# Substitutions in an antibody Fv against a DUF1902 protein

The target is a DUF1902 domain-containing protein from Enterobacterales.

Target sequence: MGVVITRIEAFVVNVIHDDMWIAECDELGLVTEAKTYDELTEKVWEIAPELYEINGLGDHSEVFRLKFVQEQSSDSRVAL

Starting heavy and light chains, each numbered sequentially: VH: QVQLQQSGAELVKPGASVKLSCKASGYTSILQILQWVKQRPGQGLEWIGEIIPVIDKVNYNQKFKGKATLTVDTSSSTAYMQLSSLTSEDSAVYYCANRAATINYWGQGTTLTVSS VL: DVVMTQTPLSLPVSLGDQASISCRSSQSLLDSNGIRQLHWYLQKPGQSPKLLIYKATNRQSGVPDRFSGSGSGTDFTLKISRVEAEDLGVYFCSQYLKNTFTFGGGTKLEIK

All structures and binding outcomes here are computer predictions, not measurements.

## The heavy-chain loops and their light-chain neighbours

Is heavy T102A predicted to enhance affinity, reduce it or leave it alone?

It enhances predicted affinity. Neither threonine nor alanine at this CDR-H3 position holds a steady contact with the target, so the effect appears indirect. Heavy A100 now rests against target N55 and light S61 against target G56, while packing is lost between heavy N104 and target N55 and between light Y96 and target D26. Removing a branched side chain may let the loop settle differently. This mutant becomes the current lead.

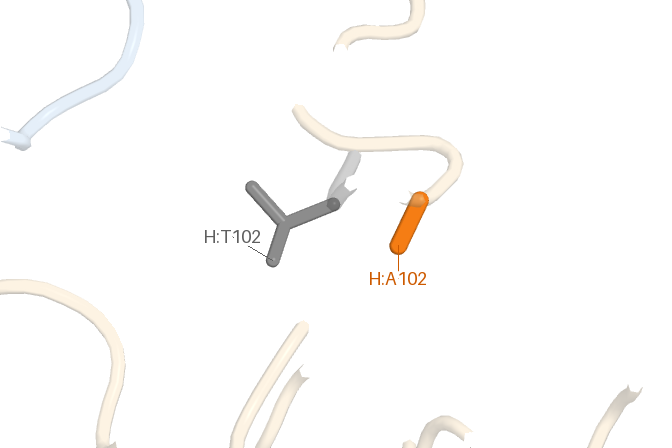
Heavy T102A, with the old side chain gray and the new one orange; target residues are blue in close-ups, but none is near enough to draw here. These views use one predicted model apiece and draw its polar contacts as dashes; a bond that most other predictions lack is treated as absent in the text.

Do heavy I55K and heavy R99Y sacrifice binding strength?

Yes, a great deal of predicted strength is lost. In the current lead, heavy I55 in CDR-H2 lies against target I22, V31 and E33, and heavy R99 in CDR-H3 forms a salt bridge with target D26. The mutant cannot be placed reliably on the target, so its contacts are unknown. Lysine brings charge to a partly hydrophobic patch and tyrosine cannot form the salt bridge; either could be responsible.

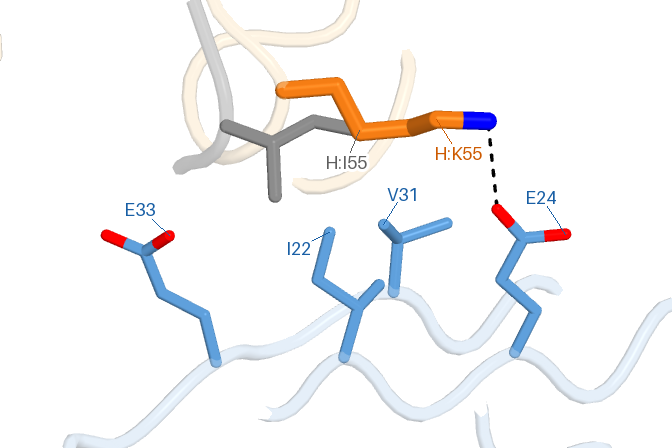
Heavy I55K, with target I22, E24, V31 and E33.

What happens to binding with heavy N98S and light Q60G?

Predicted binding gets much weaker. Heavy N98 in CDR-H3 hydrogen-bonds to target N55, and light Q60 in CDR-L2 bonds to that residue's backbone. Neither replacement keeps a stable contact. Serine is probably too short to reach, and glycine has no side chain to offer, though their shares of the loss cannot be separated.

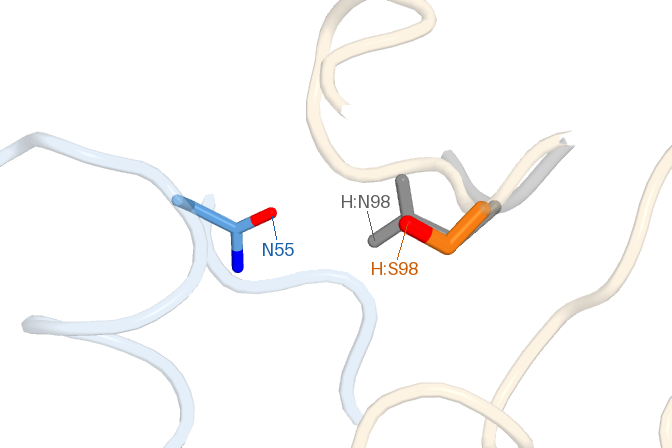
Heavy N98S, with target N55.

Does heavy N98S paired with light Y96W weaken or strengthen binding?

The pair weakens predicted binding. Serine again gives up the hydrogen bond to target N55, and heavy N104 loses its bond to that residue's backbone, although heavy A100 gains contact with target L28. Light position 96, in CDR-L3, makes no lasting contact as either tyrosine or tryptophan. The shared N98S is the likely culprit in both mutants, but it is not tested alone.

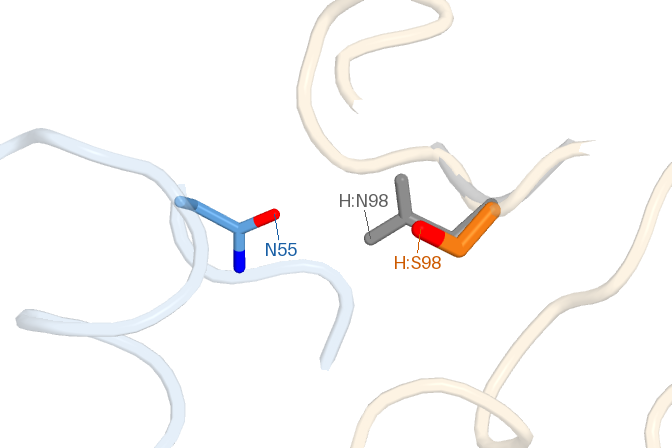
Heavy N98S in this pairing, beside target N55.

## CDR-H1 and the target helix

Does heavy Q32E compromise binding relative to the current lead?

Yes, predicted binding suffers. Glutamine and glutamate both hydrogen-bond to the backbone of target V31 and lean on target L51, so the contacts do not explain the loss. A negative charge may be costly beside a hydrophobic patch on an already acidic target.

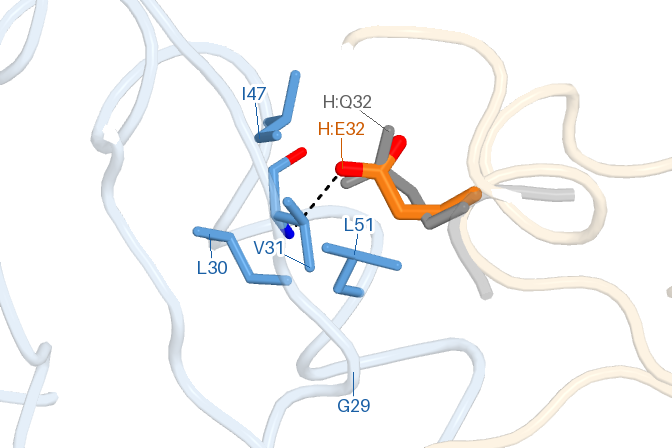
Heavy Q32E, with target G29, L30, V31, I47 and L51.

Would you expect heavy Y27F to help the antibody engage the target?

No, modelled engagement seems unaffected. Both rings lie against target E50 and I54, which suggests that the tyrosine hydroxyl adds little in this design. The current lead keeps its tyrosine.

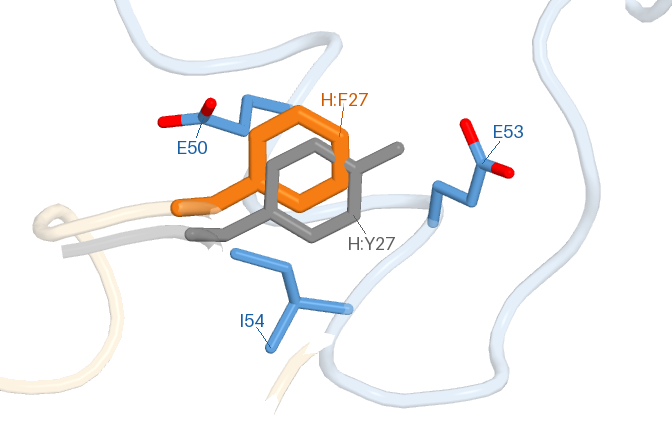
Heavy Y27F, with target E50, E53 and I54.

## CDR-H3 and the surrounding surface

Is heavy A100P affinity-enhancing, affinity-reducing or neutral?

It is predicted to be strongly affinity-reducing. Alanine sits against target N55, whereas proline holds no steady contact. Heavy N104 also loses its hydrogen bond to target N55, and light S61 leaves target G56. Proline restricts the backbone and removes its amide hydrogen, so it plausibly distorts CDR-H3 and disturbs the neighbours.

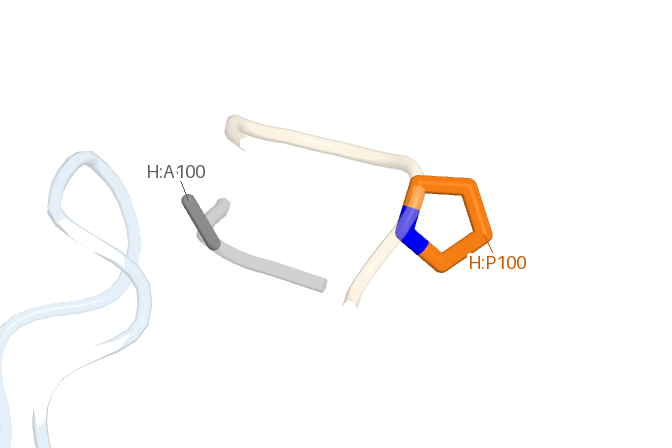
Heavy A100P, with the old binder laid onto the new pose and no target residue near enough to draw.

Does light Y54G cost any binding strength?

No, predicted strength is about the same. This framework tyrosine only grazes target L57, and glycine makes no stable contact. The bond from heavy N104 to the target N55 backbone and the contact between light S61 and target G56 also disappear, suggesting that neither is essential. The substitution is not carried forward.

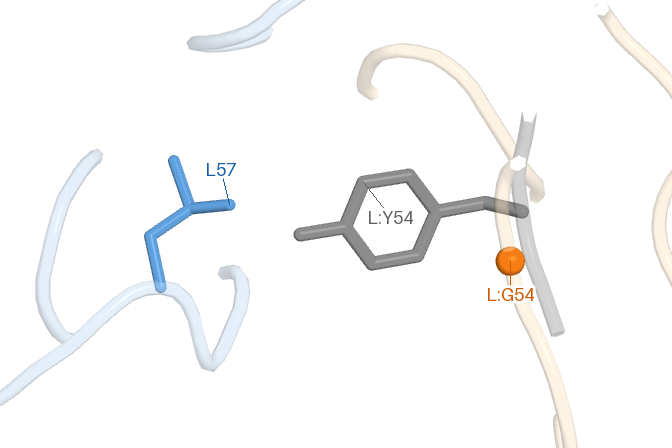
Light Y54G, with target L57.

What happens if we go with heavy A100L and light S61G?

Predicted binding falls sharply. In the current lead, heavy A100 touches target N55 and light S61, in CDR-L2, touches target G56. No dependable arrangement of the mutant complex emerges. Leucine may be too bulky for the alanine's space, or glycine may loosen CDR-L2, but the pair does not tell us which.

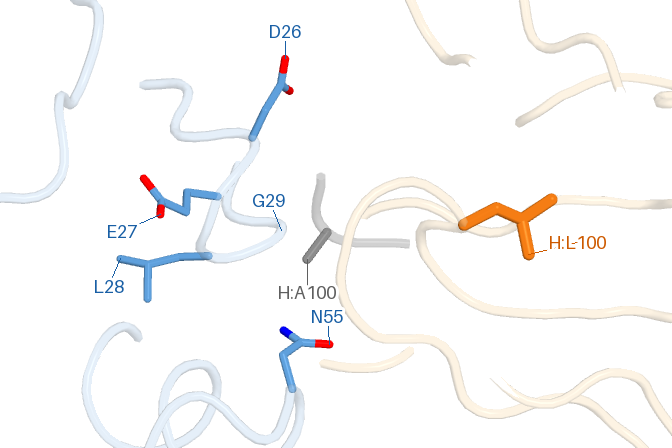
Heavy A100L laid onto the earlier design's pose, with target D26, E27, L28, G29 and N55.

Do heavy I52L and heavy A101E weaken or strengthen binding?

They greatly weaken predicted binding. In the current lead, heavy I52 in CDR-H2 covers target V31, and heavy A101 makes a backbone-to-backbone hydrogen bond with target D26. The mutant docks differently: leucine meets target I54, while glutamate forms a salt bridge with target K43 and rests on target I47. Repulsion from target D26 and E27 could drive glutamate away from the original site, though leucine may also contribute. A new salt bridge need not mean a better interface.

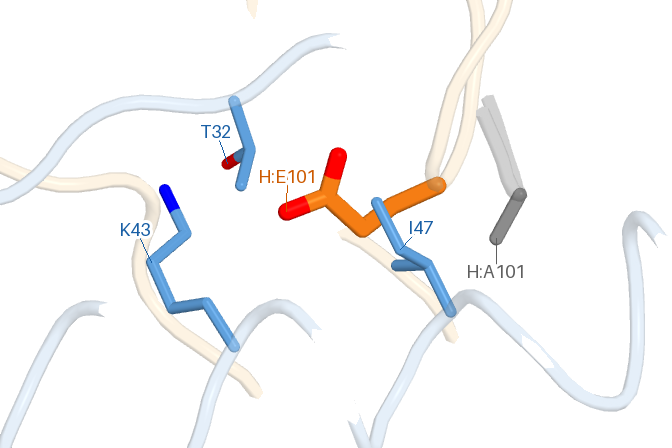
Heavy A101E, with the old binder laid onto the new pose beside target T32, K43 and I47.

Do heavy A100K and light Y96L compromise binding relative to the current lead?

Yes, computed binding is weaker. Lysine keeps the packing against target N55 and adds a hydrogen bond to its backbone, while light position 96 has no steady contact before or after. These contacts do not account for the loss. Together with the proline and leucine mutants, the result suggests that heavy position 100 suits a small residue with an ordinary backbone, although light Y96L could matter indirectly.

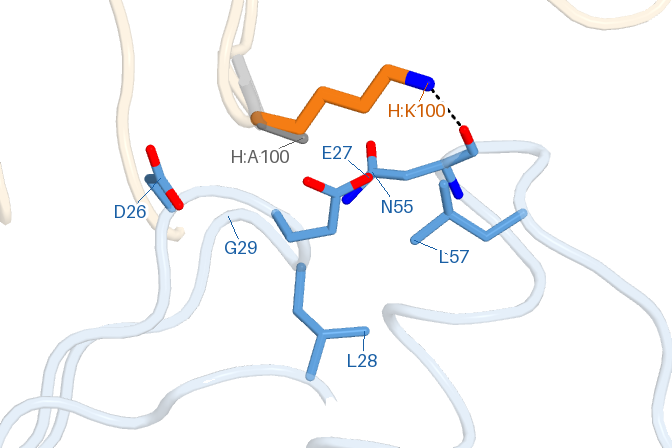
Heavy A100K, with target D26, E27, L28, G29, N55 and L57.

## Across the target's strands, helix and loops

Should heavy Y27R and heavy R99Y help the antibody engage the target?

No, they are expected to hinder it severely. The antibody shifts, and heavy position 27 leaves target E50 and I54 for target D18 and I22, forming a salt bridge with the aspartate. Heavy position 99 trades its salt bridge with target D26 for packing and a hydrogen bond at target E50. Heavy S29 loses target L51, and heavy N98 and N104 lose their bonds to target N55. Both mutants carrying R99Y fare badly, which points to the arginine's importance without isolating it.

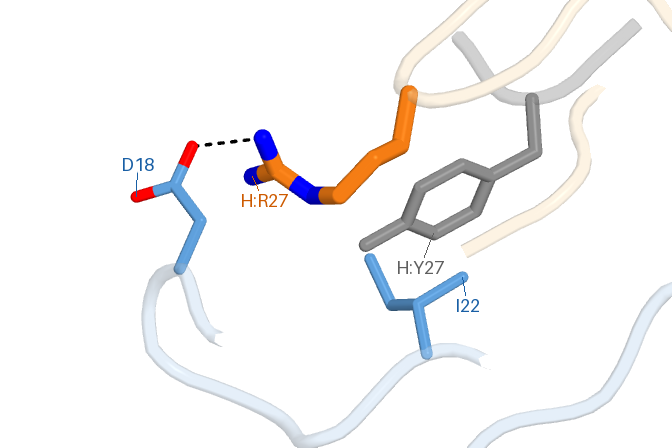
Heavy Y27R, with the old binder laid onto the new pose beside target D18 and I22.

Does heavy I33N count as enhancing, reducing or neutral for affinity?

It reduces predicted affinity by a large margin. This CDR-H1 isoleucine lies over target G29 and V31, whereas asparagine finds no stable partner. The pose shifts, and heavy Q32 comes away from target L51. Because glycine has no side chain, target G29 probably leaves a shallow space that a hydrophobic residue fills better than a polar amide.

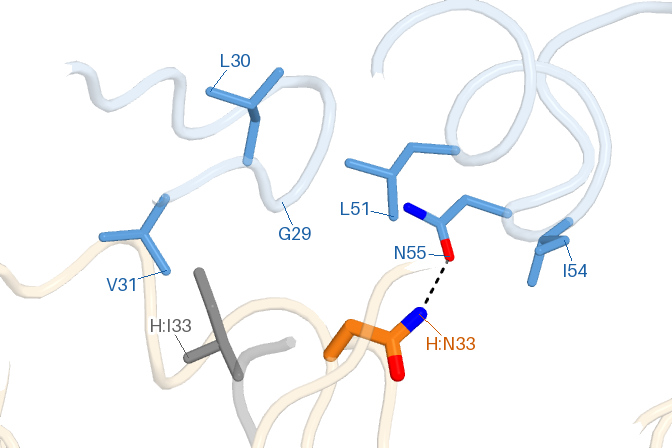
Heavy I33N, with target G29, L30, V31, L51, I54 and N55.

Does light S61N sacrifice binding strength?

No, predicted strength is preserved. Asparagine rests against target G56 as serine does, so this position seems to accept either small polar residue. The current lead retains serine.

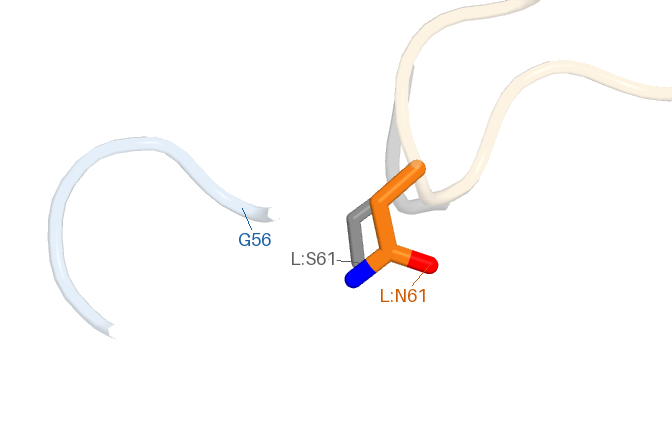
Light S61N, with target G56.

What happens to binding with heavy V54A and heavy A101F?

Predicted binding improves. Phenylalanine in CDR-H3 keeps the backbone hydrogen bond to target D26 and adds packing against target D26 and E27. In CDR-H2, valine's contact with target V31 and T32 gives way to an alanine that only brushes them and target E33. Heavy Y27 gains packing and a hydrogen bond at target E53, and heavy I30 reaches target I54. Meanwhile, heavy A100 leaves target N55, and heavy N104 loses its bond to that residue's backbone.

The ring plausibly covers more of the acidic loop without adding charge, and the smaller alanine may let the antibody settle closer to the helix. Neither can take the credit alone. Both are carried forward as the current lead.

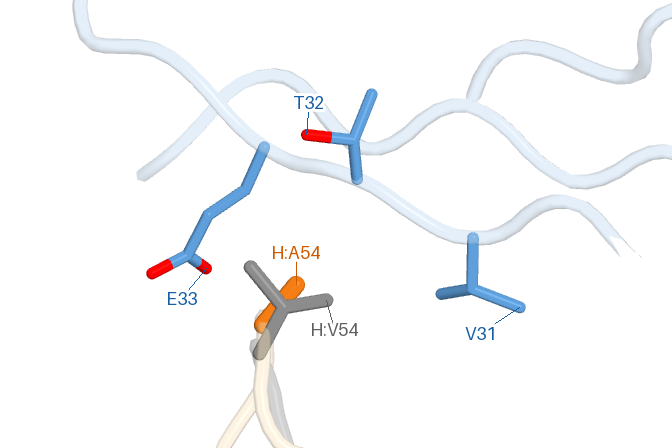
Heavy V54A, with target V31, T32 and E33.

Does heavy F101Y weaken or strengthen binding?

Neither; predicted binding holds steady. Tyrosine makes the same backbone bond to target D26 and the same packing against target D26 and E27. Its hydroxyl appears to add nothing, and phenylalanine stays.

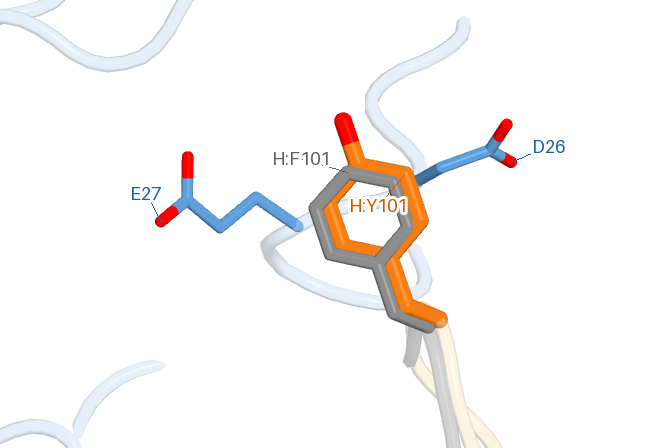
Heavy F101Y, with target D26 and E27.

Do heavy I55V and heavy N104E compromise binding relative to the current lead?

Yes, modelled binding is weaker. In the current lead, heavy I55 covers target I22, V31 and E33, while heavy N104 in CDR-H3 hydrogen-bonds to target N55 and the backbone of target I54. The mutant adopts a different pose, with valine against target N55. Glutamate touches and hydrogen-bonds to target T32, bonds to the target E33 backbone and forms a salt bridge with target K43. Unlike asparagine, a charged glutamate side chain cannot donate a hydrogen bond, and valine offers less surface than isoleucine, so either could undermine the original fit. Neither is kept.

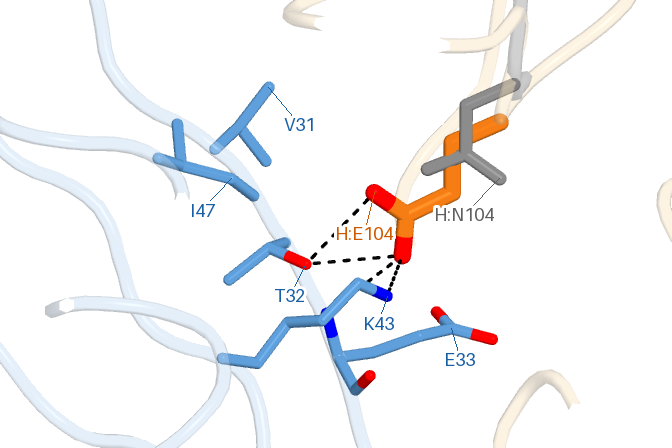
Heavy N104E, with the old binder laid onto the new pose beside target V31, T32, E33, K43 and I47.

## The whole interface

Which design comes out best?

The mutant carrying heavy V54A, A101F and T102A does. It is predicted to bind far better than the starting design, and its interface is modelled with confidence.

Final sequence: VH: QVQLQQSGAELVKPGASVKLSCKASGYTSILQILQWVKQRPGQGLEWIGEIIPAIDKVNYNQKFKGKATLTVDTSSSTAYMQLSSLTSEDSAVYYCANRAFAINYWGQGTTLTVSS VL: DVVMTQTPLSLPVSLGDQASISCRSSQSLLDSNGIRQLHWYLQKPGQSPKLLIYKATNRQSGVPDRFSGSGSGTDFTLKISRVEAEDLGVYFCSQYLKNTFTFGGGTKLEIK

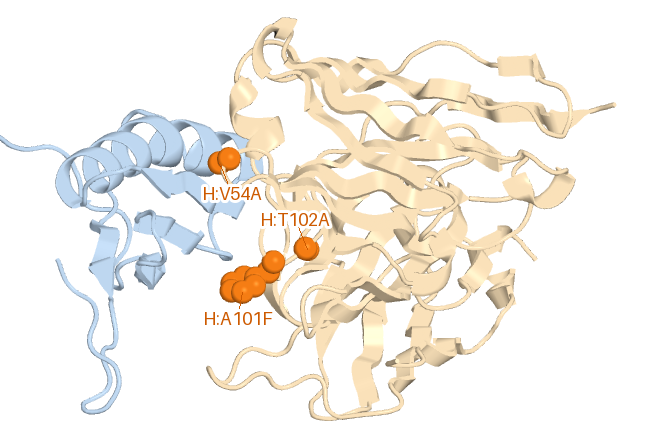
The final complex, with the target pale blue, the binder pale orange and the side chains that differ from the start as orange spheres.

What does this target want from a binder?

The predictions favor hydrophobic cover for the target's strands around V31, supplied by heavy I33, I52 and I55, with the clearest evidence at I33. Along the target helix, they favor an aromatic ring at heavy 27 and neutral glutamine at heavy 32. Target N55 appears best served by amide side chains that can hydrogen-bond to it: heavy N98, heavy N104 and light Q60.

At the acidic loop, the favored design pairs heavy R99 with target D26 and light K55 with target E27. Phenylalanine or tyrosine at heavy 101 covers both acids while keeping its backbone bond, in a design with alanines at heavy 54, 100 and 102.

The predictions argue directly against glutamate at heavy 32, asparagine at heavy 33 and proline at heavy 100. Paired substitutions also caution against shortening heavy N98, replacing heavy R99 or I55, enlarging heavy A100, and placing negative charge at heavy 101 or 104. Overall, they favor adding contact within the existing pose over gaining new salt bridges in a different one.